# Side-chain changes in a minibinder against YtxJ

The binder covered two stretches of the bacillithiol system redox-active protein YtxJ from Flavobacteriaceae: a hydrophobic N-terminal helix, and a second helix running from small and nonpolar residues to basic ones. All structures and outcomes were computed, and none was tested experimentally.

Target sequence: MGLWDKLLGKEHETGREPDKPVFWKPLTERTQLDEIEAASYQQTQVIFKHSVSCGISSMAKRRFEKTAGDLADQIRFHLLVIQHHRDLSNEIATRFQVWHESPQLLVLKDGKVVTHASHWQIEGVALDTYQ

Starting 83-residue binder: SLEEEFPQKFLAAKGNASLRLELLITYMRKAYKAGDKDLFEKIKAVFDRYRDKIEDEIENKEDMELYDRLFQVIKEIDEAFAQ

Predicted structure:
Amino acid sequence: MGLWDKLLGKEHETGREPDKPVFWKPLTERTQLDEIEAASYQQTQVIFKHSVSCGISSMAKRRFEKTAGDLADQIRFHLLVIQHHRDLSNEIATRFQVWHESPQLLVLKDGKVVTHASHWQIEGVALDTYQ
Amino acid sequence: SLEEEFPQKFLAAKGNASLRLELLITYMRKAYKAGDKDLFEKIKAVFDRYRDKIEDEIENKEDMELYDRLFQVIKEIDEAFAQ
């Protein structure tokens, strides 16, 4: 049937983007939090908490990626997958004194979270103002 | 038939994330009720290929909730067929 070929063949319309951007550093170990906190005195650090089982998180991450790559020379980006590193996700909340939400974006400067956003609000964060 | 209906309706719903999400959910459930794992997998493949475009078109809370429901429906049906 030609209609299925339109939907599933190489020639039909697809919204799928290329493979995930290379600017993400996987955040998988507690020692990386110490490194991120220290590095935030020299360069803005971003932590994105992502839920792989949540459509809102998938959408938020993809929309964030569309513009974040332009700042990859100025800002370091760290991706935490909550389902794989729940203890680390909880430690971010206690260490930086920000209630856990999913998905969540945290921007760190000088050892502190200077802004954070969750869910649909992530897209509205003007990262370029944080350098 | 379900197999003929879905692709027609999905193509016709271009640019309408709400309708495409509802079609995905509805036809995945109908495929499951019919015991048609092959159709379910084909519909899931369509979602995988159109996912980014659908996400670009979501603009309101109701569509975000539909999107989360779609993920739950996929999980439930995957688990049910794996039994």

Each round was compared with the parent, the best design up to that point. Changed residues always belong to the binder, and their contact partners to the target.

## Round 1: R49Y/D52N/E55I/M64E

R49 hydrogen-bonded to the L8 backbone, D52 paired with R62, E55 hydrogen-bonded to S58 and R63, and M64 touched M59 and W120. Predicted binding was far stronger, and this design became the parent.

Y49 lay against L8, G9 and R16, N52 against R62, and I55 against M59 and R62. E64 kept M59 and formed a salt bridge with R63. Covering the methionine while pairing the neighboring arginine may have helped, although no change was isolated.

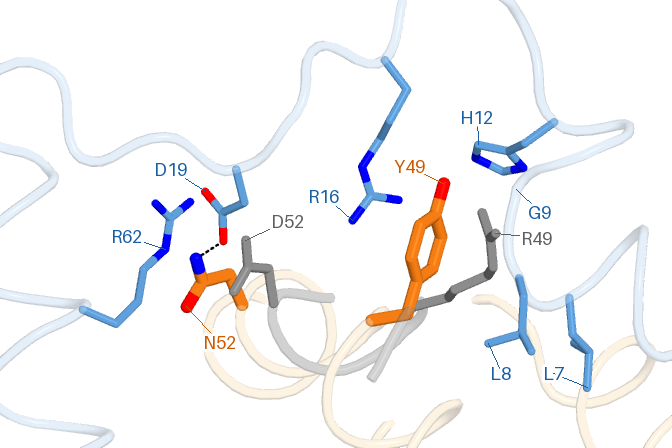
R49Y/D52N near target L8, G9, R16 and R62, with old side chains gray, new ones orange and target residues blue. Dashes in these pictures mark polar contacts in a single prediction; the text goes by what most predictions agree on, which may be fewer bonds.

## Round 2: N52Y/D68Y

N52 touched R62, while D68 touched I56 and hydrogen-bonded to the G55 backbone. Computed binding went down, and the parent stayed.

Y52 gained a hydrogen bond to K61, but Y68 lost the backbone bond, and binder Y67 lost its bond to S58. The bulky rings may have fitted less well.

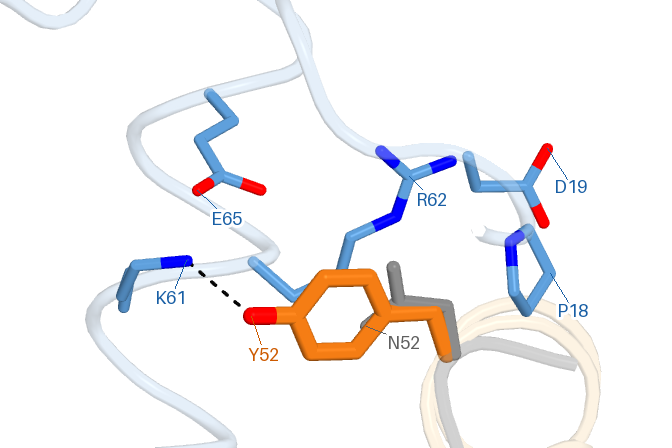
N52Y near target K61, R62 and E65.

## Round 3: L39V/K53R/Y67M

L39 touched W4, K53 had no persistent partner, and Y67 covered G55, S58 and M59. The calculation strongly disfavored the variant, which was dropped.

It could not be placed reliably on the target. A shorter side chain beside W4 or loss of the ring at 67 could have been responsible.

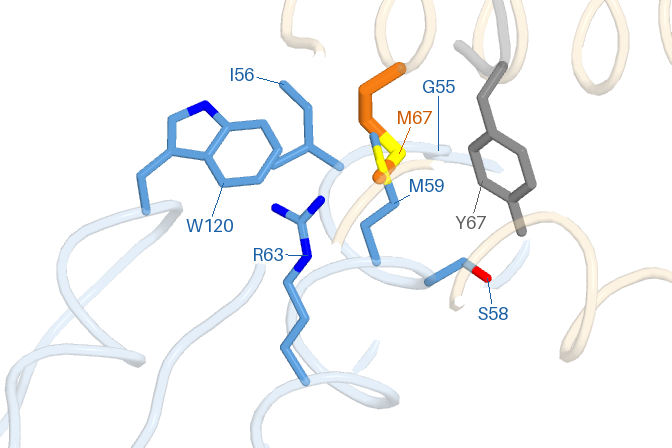
Y67M, overlaid on the parent's pose, near target G55, S58 and M59.

## Round 4: F6Y/K42H/D56E/F71Y

F6 and K42 contacted W4, D56 formed salt bridges with R62 and K66, and F71 covered C54, G55 and S58. These changes were predicted to destabilize the complex greatly and were discarded.

No dependable arrangement emerged. Even modest substitutions might disturb the fit around W4 or the salt-bridge geometry.

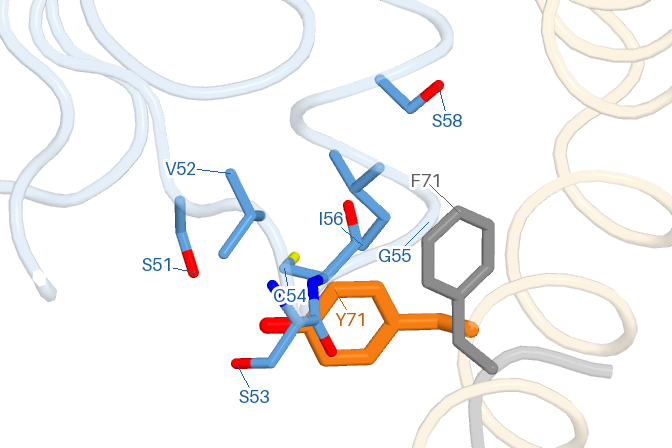
F71Y, overlaid on the parent's pose, near target C54, G55 and S58.

## Round 5: L11I/V46A/Y50F

All three original residues touched L7. L11 also reached K6, V46 reached W4 and L8, and Y50 hydrogen-bonded to the L7 backbone. Predicted binding was much weaker, so the parent remained.

The binder's placement was uncertain. Removing a hydroxyl and some hydrophobic bulk plausibly loosened its hold on the N-terminal helix.

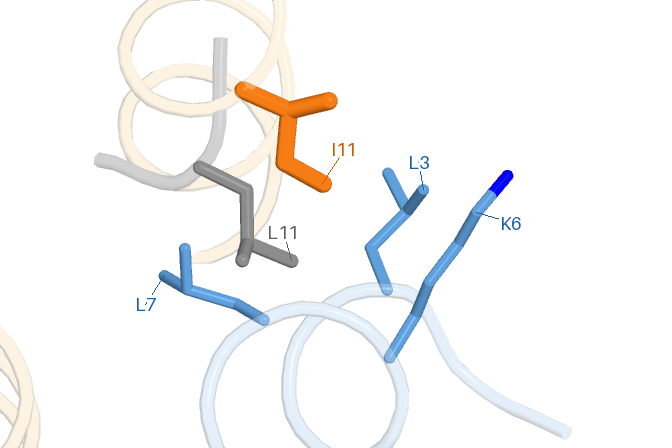
L11I near target L3, K6 and L7.

## Round 6: F6L/I55W/E64R

F6 rested on W4, I55 on M59 and R62, and E64 paired with R63. Computed binding fell sharply, and the changes were set aside.

Without a trustworthy model the cause was unclear, but R64 could repel R63, and W55 could crowd M59.

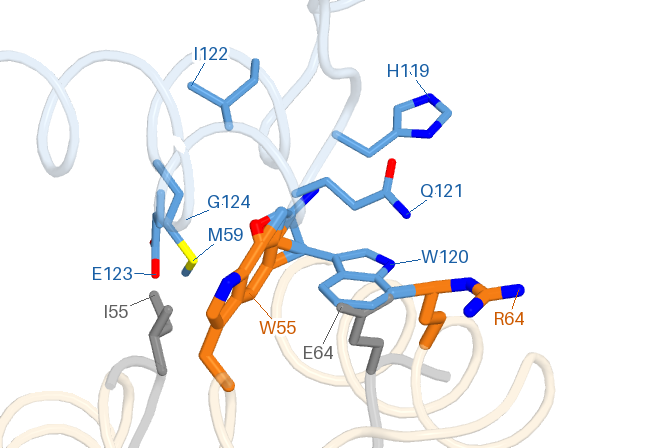
I55W/E64R near target M59 and W120.

## Round 7: Y27F/E65L

Neither Y27, in binder helix 2, nor E65, in helix 4, consistently touched the target. The variant was predicted to bind more tightly and became the parent.

The new residues also stayed off the interface, while binder D56 added close contact with K66. The contacts explained little, and an effect on the binder's own fold was possible.

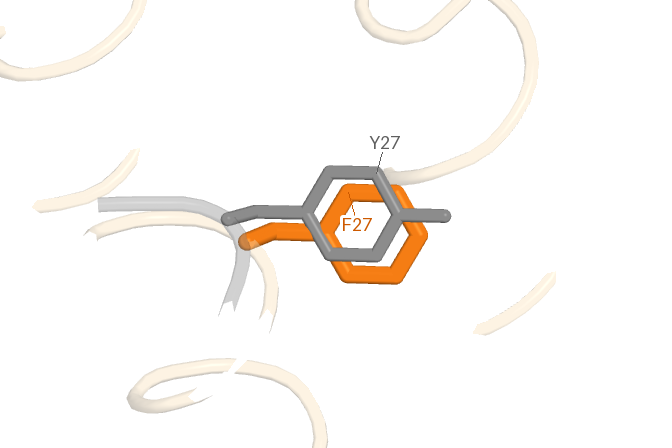
Y27F, with no target residue close enough to draw.

## Round 8: F10E/Y49I/D56R/I58N

F10 contacted L7, and D56 paired with R62 and K66. Y49 only grazed L7 and L8, as I58 did M59 and R63. Predicted binding weakened greatly, leaving the parent in place.

No reliable complex was obtained. E10 would put charge against a leucine, and R56 would face basic residues, both likely liabilities.

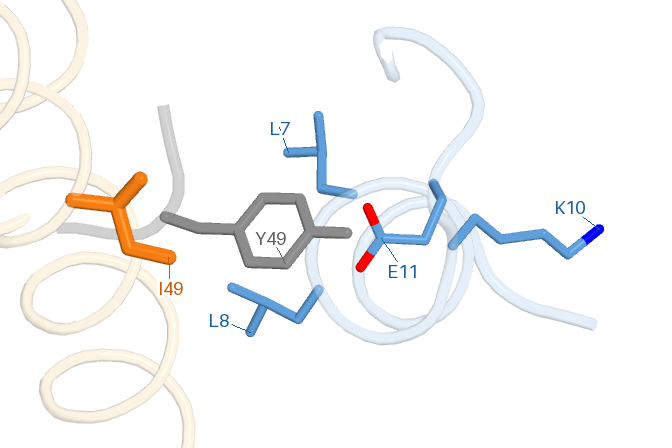
Y49I, overlaid on the parent's pose, near target L7 and L8.

## Round 9: K14M/N52D/Y67F

K14 lacked a regular partner, N52 touched R62, and Y67 hydrogen-bonded to S58. Computed binding was essentially unchanged, and the parent was kept.

M14 brushed L7, and D52 touched R62 but lay near the like-charged target E65. F67 still covered G55, S58 and M59, suggesting that the ring mattered more than its hydroxyl.

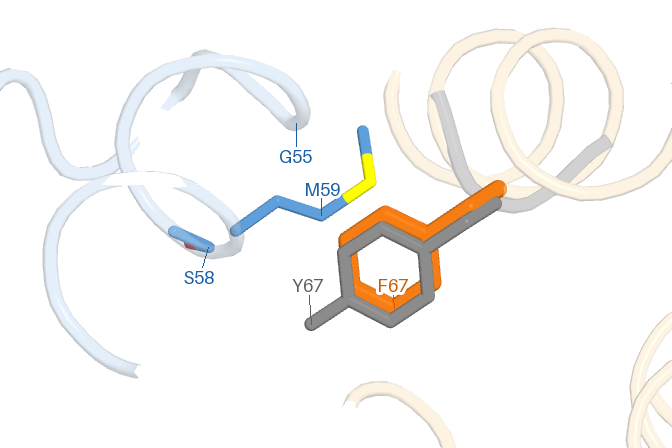
Y67F near target G55, S58 and M59.

## Round 10: Q8T/R20T

Q8 lay against L3, whereas R20 had no lasting target contact. The calculation showed no clear preference, so neither change was adopted.

T8 only skimmed L3, T20 remained off the interface, and binder D68 lost its bond to the I56 backbone. These contacts appeared to contribute little.

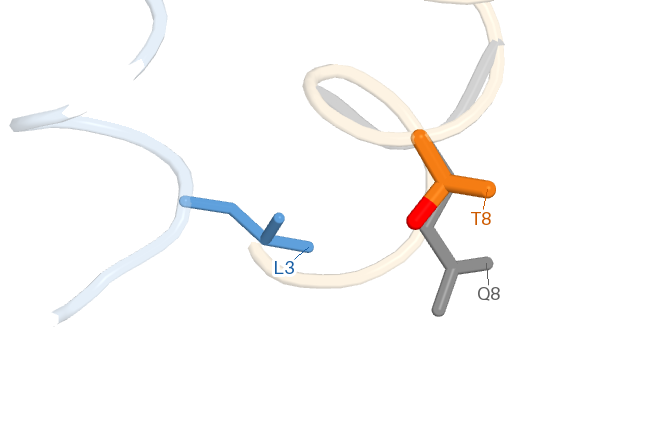
Q8T beside target L3.

## Round 11: F47H/D68Q/F71Y

F47 had no consistent partner, D68 hydrogen-bonded to the G55 and I56 backbone, and F71 covered S53, C54, G55 and S58. The changes were predicted to stabilize the complex and were carried forward.

H47 stayed off the interface, Q68 rested on I56, and Y71 took over the S58 hydrogen bond from binder Y67. That exchange may have improved the fit. F71Y had also appeared in round 4, so that loss probably reflected its companions or the different parent.

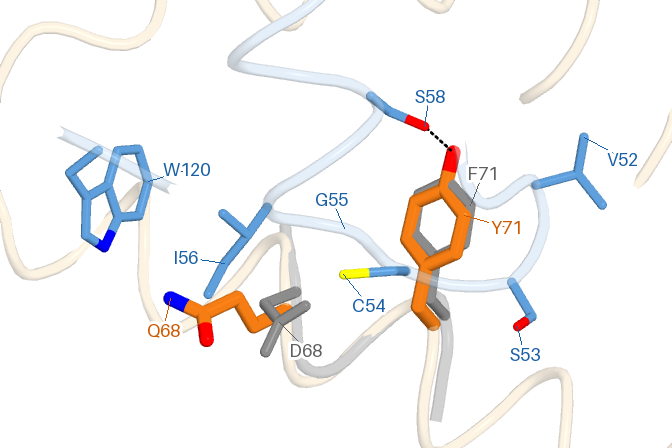
F71Y/D68Q near target S53, C54, G55, I56 and S58.

## Round 12: A45E/I55V/Q68R/Y71G

A45 lightly touched L8, I55 contacted S58, M59 and R62, Q68 met I56, and Y71 spanned S53 to G55 and bonded to S58. The variant was predicted to bind far more weakly and was rejected.

Its position on the target was unresolved. Removing the ring at 71 and shortening residue 55 would probably uncover much of this patch.

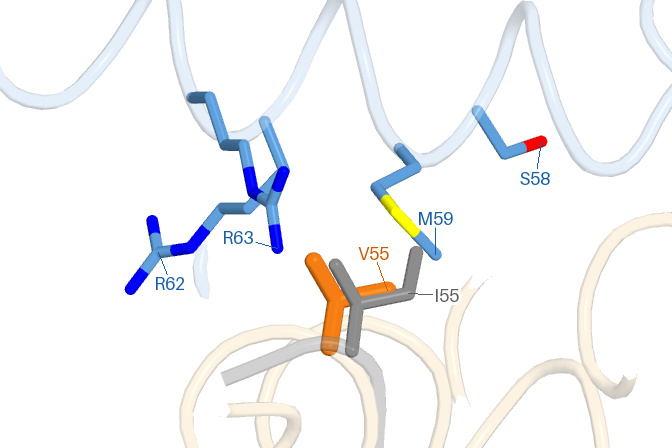
I55V near target S58, M59 and R62.

## Round 13: E64M/Y67W/Q68A

E64 touched M59 and W120 and paired with R63, Y67 covered G55 and M59, and Q68 touched I56. Computed binding dropped steeply, and the parent stood.

M64 retained the nonpolar contacts without the salt bridge, and A68 no longer reached the target. W67 gained a hydrogen bond to the G55 backbone, which apparently did not offset those losses.

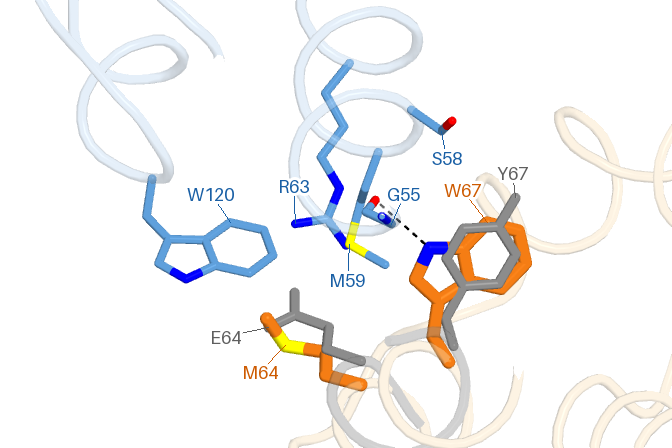
Y67W/E64M near target G55, M59, R63 and W120.

## Round 14: E3Y/F10R/K53N/E64D

E3 touched W4 and bonded to it through the backbone, F10 contacted L7, K53 had no stable partner, and E64 paired with R63. This combination was heavily disfavored by the calculation and was not kept.

No credible binding mode was found. R10 would bring charge to L7, and the shorter D64 might not span M59, W120 and R63.

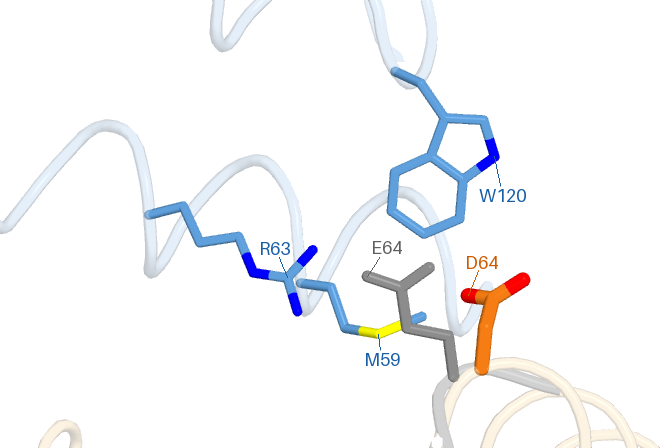
E64D, overlaid on the parent's pose, near target M59, R63 and W120.

## Round 15: I55K/D56W

I55 lay against S58, M59 and R62. D56 paired with R62 and K66, though it also sat near the acidic D19. Predicted binding was far weaker, and the parent was retained.

The complex was poorly defined. Adding a lysine and removing an acid beside R62 likely worsened the charge match.

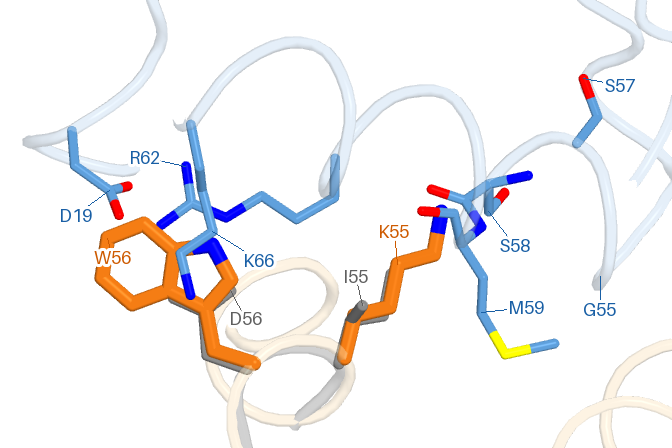
D56W/I55K, overlaid on the parent's pose, near target M59, R62 and K66.

## Round 16: F6L/P7K/D56P

F6 and P7 both contacted W4 and L7, P7 also touched L3, and D56 paired with R62 and K66. The changes were predicted to destabilize the complex severely and were discarded.

The binder could not be positioned with confidence. K7 would add charge to a hydrophobic patch, while P56 would forfeit the salt bridges and might distort binder helix 3.

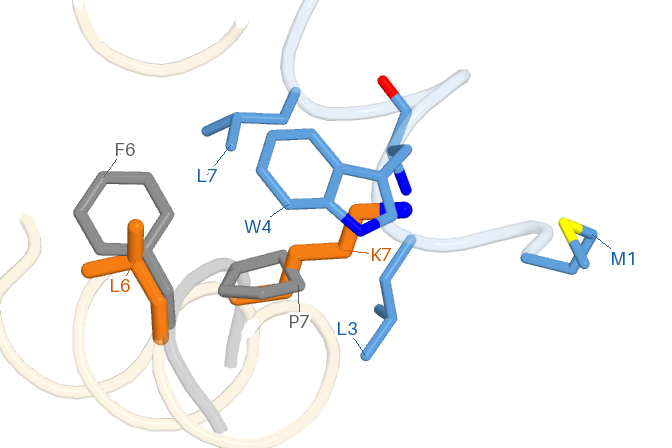
P7K/F6L, overlaid on the parent's pose, near target L3, W4 and L7.

## Overall best design

The round 11 design, combining the changes from rounds 1, 7 and 11, was best overall. Its interface was modelled with confidence, and predicted binding was far stronger than at the start.

Final binder sequence: SLEEEFPQKFLAAKGNASLRLELLITFMRKAYKAGDKDLFEKIKAVHDYYRNKIIDEIENKEDELLYQRLYQVIKEIDEAFAQ

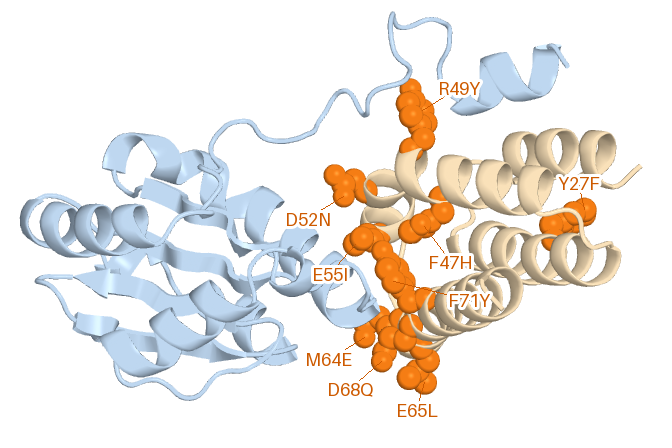
The final complex, with the target pale blue, the binder pale orange and side chains differing from the start as orange spheres.

## What the predictions favored on this target

At target L3, W4, L7 and L8, the predictions favored a largely hydrophobic cradle formed by binder F6, P7, F10, L11, L39, V46 and Y49, with Y50 hydrogen-bonding to the L7 backbone. Along target S53 to M59, they favored aromatic rings at binder positions 67 and 71, isoleucine at 55 and glutamine at 68. The basic residues were best matched by acids, with binder D56 facing R62 and K66, and E64 facing R63.

The calculation disfavored variants that shrank or charged the hydrophobic contacts, removed either ring, or replaced D56 or E64, even with the other acid. Because every round combined changes, these preferences remained inferences about individual positions.